Side-chain changes in a minibinder against a HIRAN domain

The surface covered by the binder combined a nonpolar stretch, running from a loop into a strand, with a neighbouring histidine-bearing loop and a rim of acidic and basic side chains. It belonged to a HIRAN domain-containing protein from Bacillales, and the binder was a helical miniprotein of 67 residues. All structures and binding effects described here were model predictions, and experiments might show otherwise.

Target sequence: MGSSGYGAFGNYKQEGNEDLCFNEIKDVALEDVSRQEYLQNKGRLPVLMEEVCVMDSLHNKRIAVKSVHENLLIGYLPTTYSYLLSCMKKGIRYFGQVNYSTESPIPIVKVTLNAED

Starting binder: NLSYEEKRRLRLEALDETYELAKKNKSKSKKRLARKIYKYAKKNADNEYAQEQIERMVEYMRRILAQ

Modelled complex:
Amino acid sequence: MGSSGYGAFGNYKQEGNEDLCFNEIKDVALEDVSRQEYLQNKGRLPVLMEEVCVMDSLHNKRIAVKSVHENLLIGYLPTTYSYLLSCMKKGIRYFGQVNYSTESPIPIVKVTLNAED
Amino acid sequence: NLSYEEKRRLRLEALDETYELAKKNKSKSKKRLARKIYKYAKKNADNEYAQEQIERMVEYMRRILAQ
């Protein structure tokens, strides 16, 4: 609800939250990769170490990850990462790379992302 | 066609050539990426299950170096 009621000088750090905005997002499997424009347009999944970033706005009401150089949506972050919305509203952006990519038996792309700034 | 050893040699030559091109690039981030790809490919030179991925990684690096 409202967070503006407390004095500015009494709260020097966020307790219990540890500012999750700067935790590394490691080895996260992207969702719906088989249906997104990267696979549809390229016919192949992104390669290992391909540079990625979180998109600036929601896509299909989800937090989306795209290839930096191909500029194509790869897939969505799991909803457990919806807390990133508030982080991005603060101006924080997320970049990283593909650290796992396989096409069989089912397509799987995992990424590792870090806050920049 | 080509033997395992000849395919391996050609892959490593292509990797070396791509890395030498990357060293000349003005972008520090592209050079760092190329070094990561190079080290991964060397570490996995005899991992037959990784070779198709490595080939694609080298092609990817060539594309971004051309930008």
């Amino acid at each position: 609800m409202g967070s503006s009621g407390y004095g500015a000088f009494g709260n020097y750090k966020q307790e219990g939250n540890e500012d999750l905005c700067f935790n590394e997002i490691k080895d996260v499997a992207l969702e719906d990769v088989s249906r997104q424009e990267y696979l549809q347009n390229k016919g192949r999944l992104p390669v290992l170490m391909e540079e990625v970033c979180v998109m600036d706005s929601l896509h299909n009401k989800r937090i989306a990850v795209k290839s930096v150089h191909e500029n194509l949506l790869i897939g969505y972050l799991p909803t457990t990462y919806s807390y990133l919305l508030s982080c991005m509203k603060k101006g924080i952006r997320y970049f990283g790379q593909v650290n796992y990519s396989t096409e069989s038996p089912i397509p799987i792309v995992k990424v590792t992302l870090n806050a920049e700034d | 066609n080509l033997s395992y050893e000849e395919k391996r040699r050609l892959r490593l030559e292509a990797l070396d050539e791509t890395y030498e091109l990357a060293k000349k690039n003005k972008s520090k981030s592209k050079k760092r990426l190329a070094r990561k790809i190079y080290k991964y490919a060397k570490k996995n030179a005899d991992n037959e299950y990784a070779q198709e991925q490595i080939e694609r990684m080298v092609e990817y690096m060539r594309r971004i170096l051309a930008q």

Initially, Leu33 and Tyr40 of the binder's second helix and Met57 and Tyr60 of its third lay along the target's Val47 to Glu51. Each candidate was made from, and compared with, the best design up to that point, called the working design.

The first candidate, Ile37 to Ala with Glu52 to Arg and Ile64 to Val, was a far poorer predicted binder and could not be placed reliably on the target. Ile37 had grazed target Met49, and Ile64 had rested on target His69. Glu52 had formed a salt bridge with target Arg44, which an arginine might instead repel.

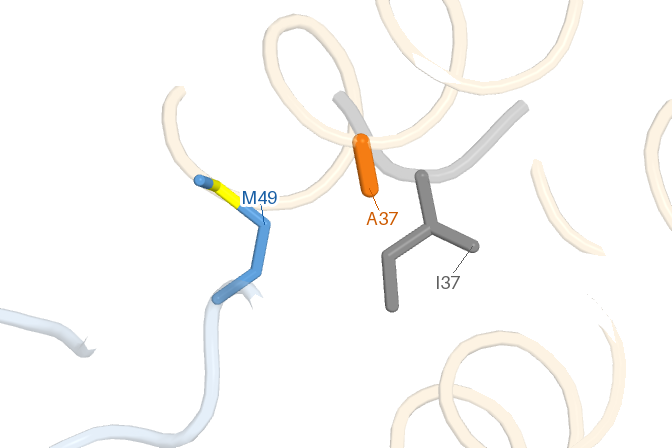
Ile37 to Ala beside target Met49, with the old side chain gray, the new one orange and the target's residues blue. Here and below, any dashes link polar atoms that lie close in one sampled model; the text counts only contacts that most of the models share.

Glu52 to Asp and Tyr60 to Asp were predicted to diminish binding greatly, leaving the binder's placement uncertain. Tyr60 had lain against target Val47, Glu50 and His69 and hydrogen-bonded to the backbone of Glu51. Aspartate probably suited this partly acidic site badly, while the shorter acid at 52 may have fallen short of target Arg44.

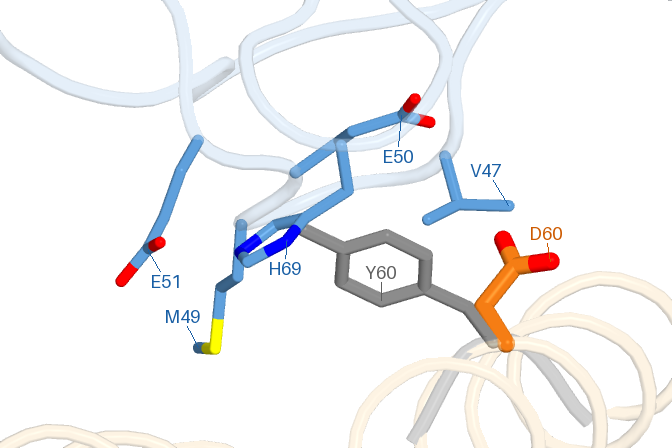
Tyr60 to Asp, laid onto the earlier pose, with target Val47, Met49, Glu50, Glu51 and His69.

With Arg56 to Lys, Tyr60 to Leu and Gln67 to Val, predicted affinity was much lower, and no dependable complex emerged. Arg56 had hydrogen-bonded to the backbone of target Leu45, and Gln67 to target His69. Leucine and valine kept nonpolar surface but had no side-chain groups for hydrogen bonding.

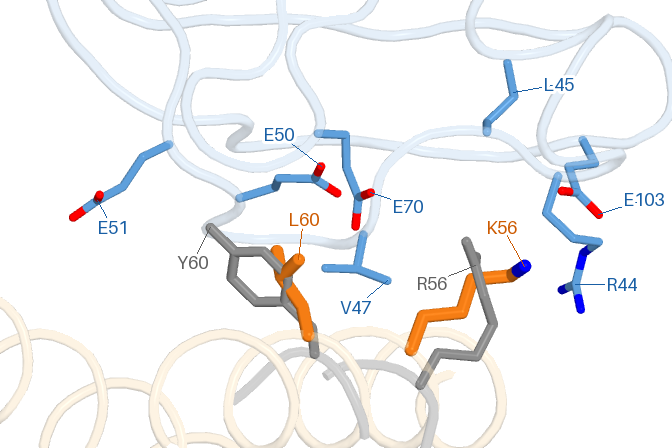
Tyr60 to Leu and Arg56 to Lys, laid onto the earlier pose, near target Arg44, Leu45, Val47 and Glu51.

Pairing Arg56 to Lys with Tyr60 to Asn also made predicted binding far weaker, again without a trustworthy arrangement. Asparagine could hydrogen-bond but lacked the ring's reach and breadth, although the lysine may have shared responsibility.

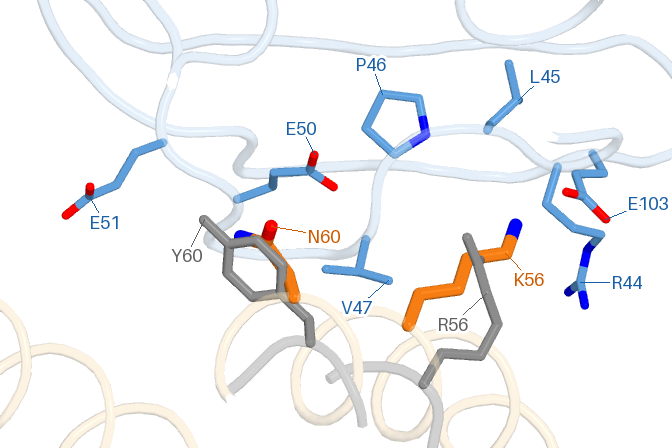
Tyr60 to Asn and Arg56 to Lys, laid onto the earlier pose, near target Arg44, Leu45, Val47 and Glu51.

Asn25 to Glu and Val58 to Ile gave a poorer predicted binder. Neither position, one in a loop and one in the third helix, touched the target consistently before or after, so the contacts offered no explanation.

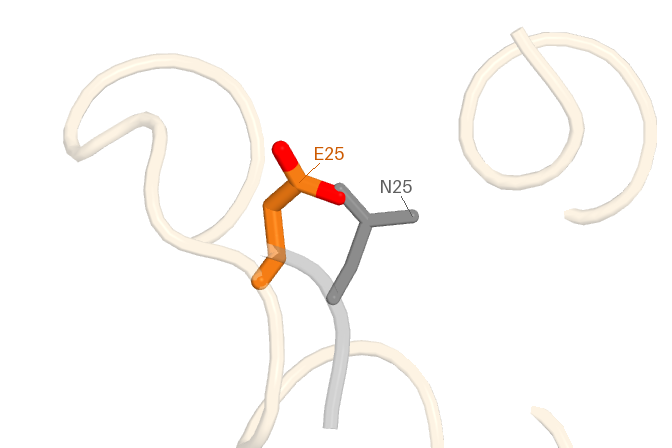
Asn25 to Glu, with no target residue near enough to draw.

Predicted binding was weaker with Leu33 to Arg and Gln67 to Leu. The arginine kept leucine's contacts with target Met49 and Glu51 and added hydrogen bonds to the Met49 backbone and Gln97. However, both position 67 and Tyr60 lost hold of target His69, which may have outweighed those gains.

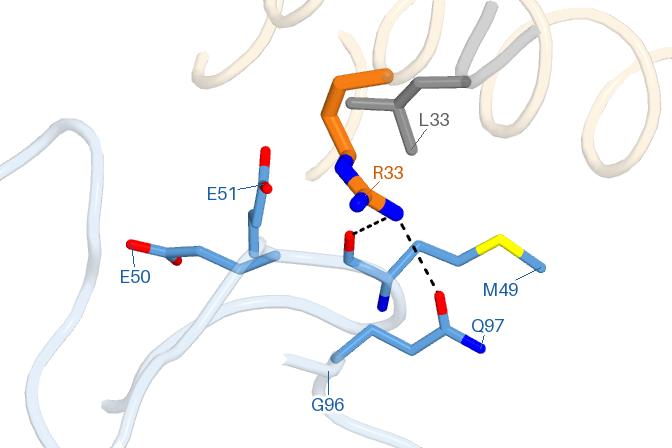
Leu33 to Arg with target Met49, Glu51 and Gln97.

Tyr40 to Met with Tyr60 to His was predicted to be very damaging, and the binding geometry remained unresolved. Tyr40 had covered target Leu48 and Met49. Flexible methionine and the smaller histidine ring perhaps could not replace the broad faces of the tyrosines.

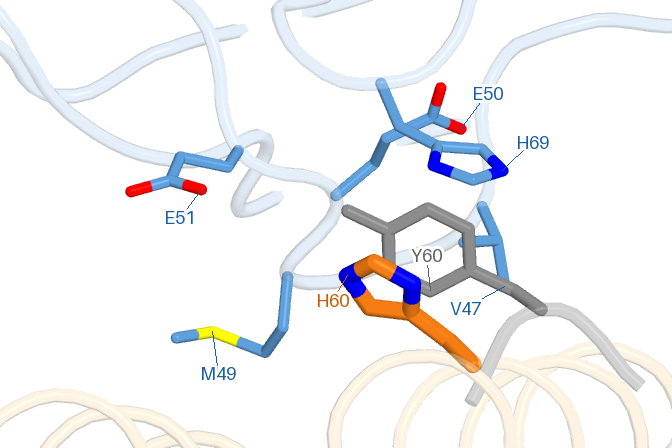
Tyr60 to His with target Val47, Glu50, Glu51 and His69.

Ser29 to Arg and Arg63 to Glu were predicted to boost binding, and this candidate replaced the starting sequence as the working design. Serine had made no lasting contact, whereas Arg29 formed a salt bridge with target Glu51. Glu63 gave up a salt bridge and now faced like charge at target Glu70, but it hydrogen-bonded to His69 and removed a positive charge from beside Lys42. Binder Arg56 gained a salt bridge to target Glu103, while Glu52 lost its own to Arg44. Better overall charge matching was a plausible cause.

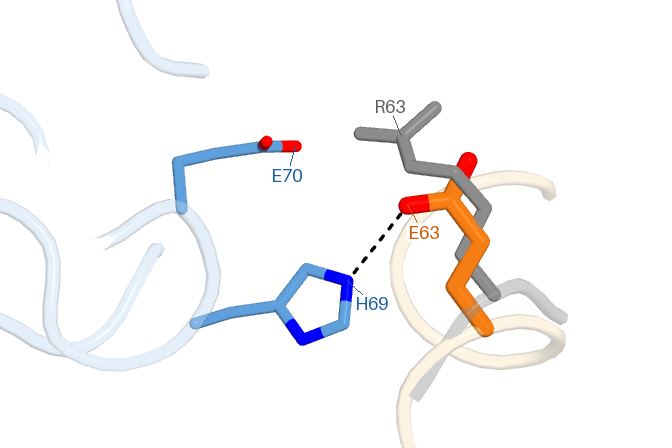
Arg63 to Glu with target His69 and Glu70.

The combination of Ser3 to Tyr, Lys36 to Tyr and Met57 to Phe had much lower predicted affinity. Position 3 stayed clear of the target. Tyr36 left target Met49 for Glu24 and Thr112, while remaining by Gln97. Phe57 kept target Leu48 and Met49 but lost Val47, suggesting that a rigid ring fitted this stretch less well than methionine.

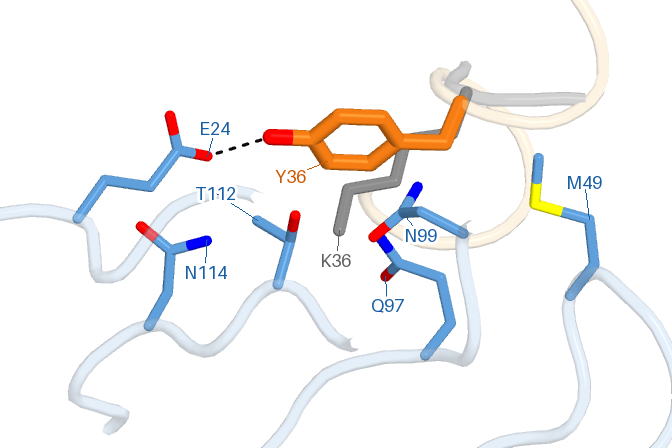
Lys36 to Tyr, with the old binder laid onto the new pose, near target Glu24, Met49, Gln97 and Thr112.

Arg56 to Glu, Met57 to Ile and Gln67 to Tyr produced a far poorer predicted binder. Reversing the charge at 56 removed the salt bridge to target Glu103, Ile57 missed target Val47, and Tyr67 did not keep glutamine's hydrogen bond to target His69. Any of these losses could have mattered.

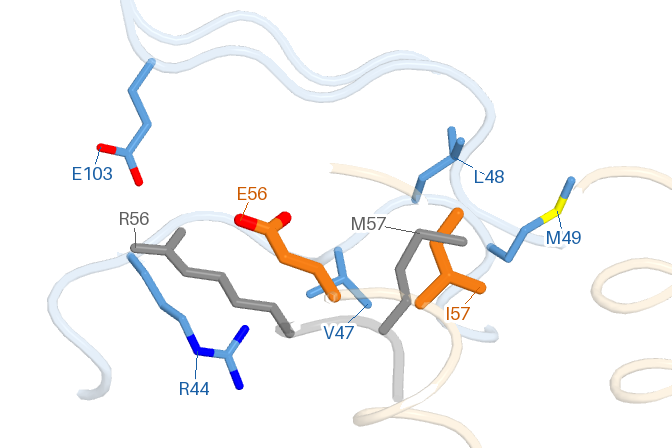
Met57 to Ile and Arg56 to Glu with target Arg44, Val47, Leu48, Met49 and Glu103.

Predicted binding was stronger with Ala50 to Met and Gln53 to His, and both were carried forward. Methionine reached target Leu48, which alanine had not. His53 stayed against that leucine, although glutamine's hydrogen bond to the backbone of target Ser101 disappeared. Fuller burial of Leu48 probably repaid the loss.

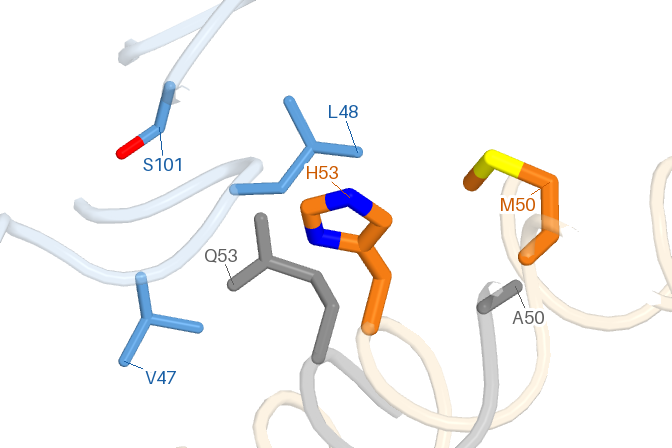
Gln53 to His and Ala50 to Met with target Val47, Leu48 and Ser101.

Leu33 to Ala together with Lys39 to Glu was predicted to diminish binding sharply. Leucine had rested on target Glu51 and Gln97, while alanine only brushed Glu51 and His69. Position 39 remained outside the interface. Binder Glu63 gained salt bridges to target Lys42 and Arg44, but Arg56 left target Val47 and Tyr60 lost its backbone hydrogen bond.

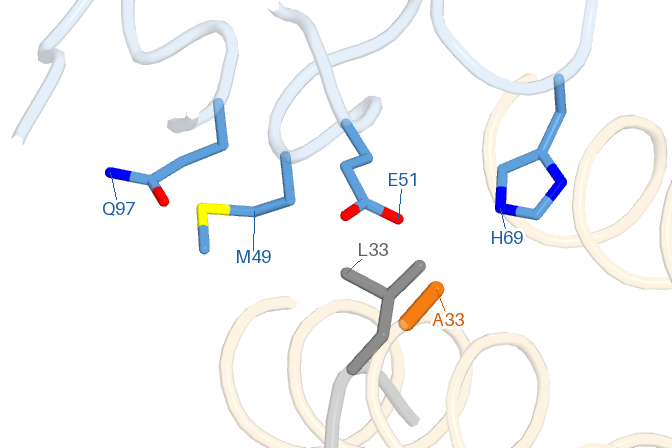
Leu33 to Ala with target Met49, Glu51, His69 and Gln97.

When Leu33 to Ala was joined by Tyr49 to Lys, predicted affinity was again far lower. Ala33 scarcely reached target Glu51, and binder position 49 had no persistent partner in either form. Binder Arg56, Tyr60 and Glu63 shifted much as in the preceding candidate, with Tyr60 also leaving target His69.

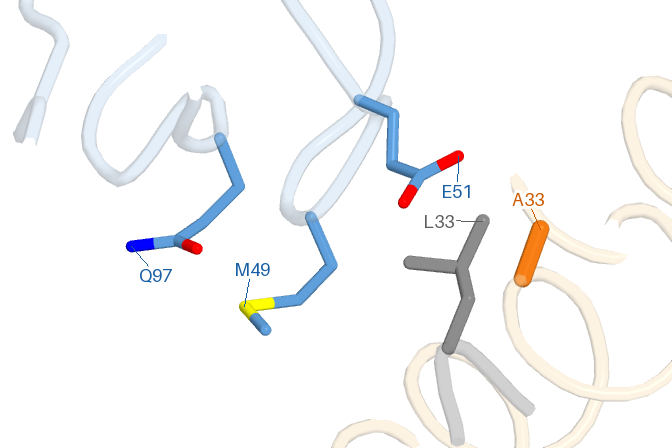
Leu33 to Ala with target Met49, Glu51 and Gln97.

Lys36 to Ile and His53 to Leu made predicted binding much weaker. Ile36 sat more closely on target Met49 and Gln97 than lysine had, but Leu53 had little contact with target Leu48, and binder Met50 lost it too. Tyr60 also withdrew from target Val47 and His69. Uncovering these residues seemed to cost more than the isoleucine supplied.

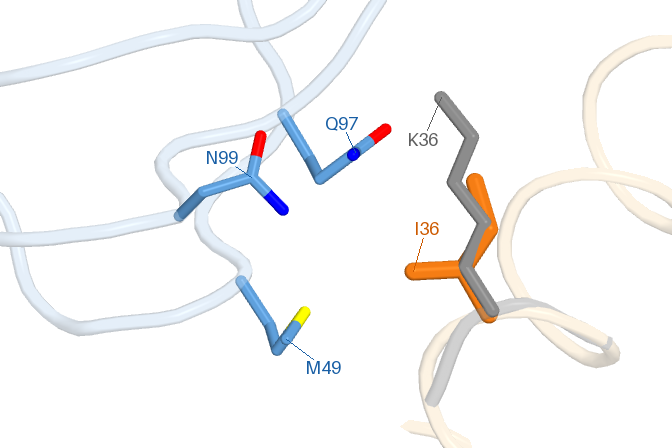
Lys36 to Ile, with the old binder laid onto the new pose, near target Met49, Gln97 and Asn99.

Ser27 to Asn, Leu33 to Ala and Ala34 to Leu were together predicted to be advantageous, and all entered the working design. Positions 27 and 34 did not engage the target, and Ala33 again only skimmed it. Binder Ile37, however, settled onto target Met49, Arg29 reached His69, and Arg56 paired with Glu103. The contacts lost by Arg56 and Tyr60 resembled those in the other Ala33 candidates, so those losses alone could not explain the earlier outcomes. Leu34 may have adjusted the packing of the binder's helices, though no candidate tested it alone.

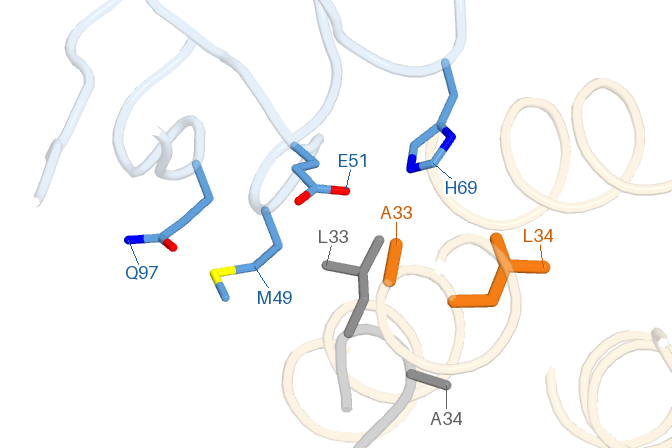
Leu33 to Ala and Ala34 to Leu with target Met49, Glu51, His69 and Gln97.

Lys36 to Arg with Met57 to Ala was predicted to be highly damaging. Arg36, like the lysine, made only glancing contact. Met57 had spanned target Val47, Leu48 and Met49, whereas alanine just reached Val47, probably leaving a central gap. Binder Arg29 and Gln67 also lost interactions with target His69.

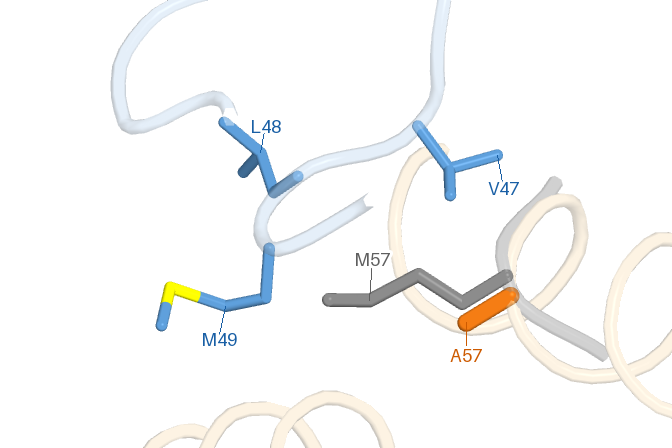
Met57 to Ala with target Val47, Leu48 and Met49.

Arg29 to Tyr, Lys30 to Glu and Met50 to Ile yielded a much poorer predicted binder. Tyr29 kept neither the salt bridge to target Glu51 nor the contacts with His69 and Phe95, and the shorter, branched Ile50 hardly met target Leu48. Position 30 stayed marginal. Binder Lys36 took over Glu51 and Tyr49 reached Leu48, apparently without compensating.

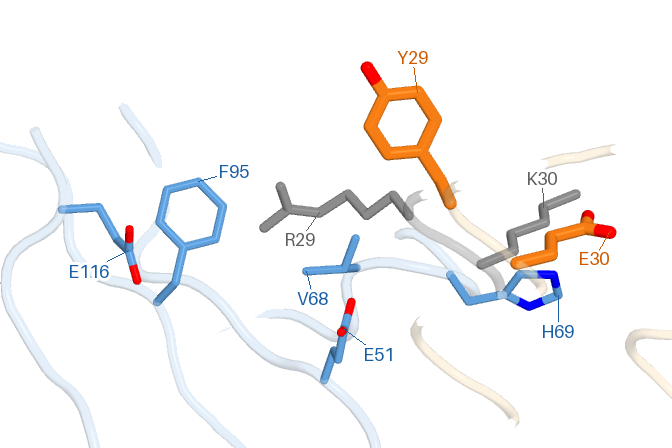
Arg29 to Tyr and Lys30 to Glu with target Glu51, Val68, His69, Phe95 and Glu116.

The best design overall therefore carried Asn27, Arg29, Ala33, Leu34, Met50, His53 and Glu63. Its predicted binding was far stronger than that of the starting sequence, and its interface was modelled with confidence.

Final binder: NLSYEEKRRLRLEALDETYELAKKNKNKRKKRALRKIYKYAKKNADNEYMQEHIERMVEYMREILAQ

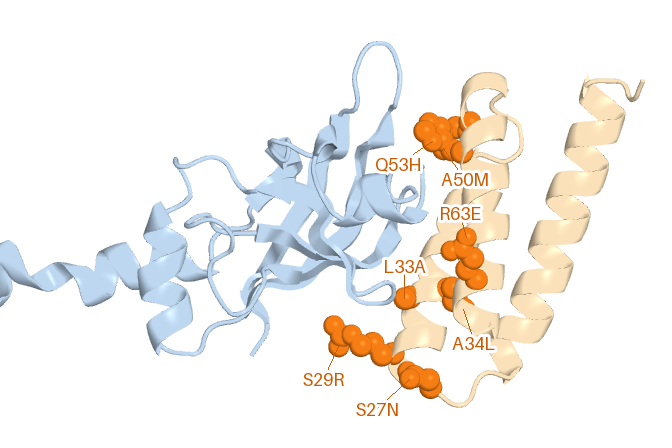
The final complex, with the target pale blue, the binder pale orange and side chains differing from the start as orange spheres.

Although the mutations were always tested in groups, the predictions favored thorough coverage of target Val47, Leu48 and Met49. This came from flexible methionines at binder positions 50 and 57, rings at 40, 53 and 60, and isoleucine at 37. Around that core, they favored arginines at 29 and 56 for target Glu51 and Glu103, and glutamate at 63 for target Lys42 and Arg44. Nonpolar Ile64 and hydrogen-bonding Gln67 held target His69. They disfavored every combination that replaced Tyr60, Met57, Arg56 or Gln67, and accepted alanine at 33 only alongside Asn27 and Leu34. New contacts at the rim were generally not predicted to make up for exposing the nonpolar centre.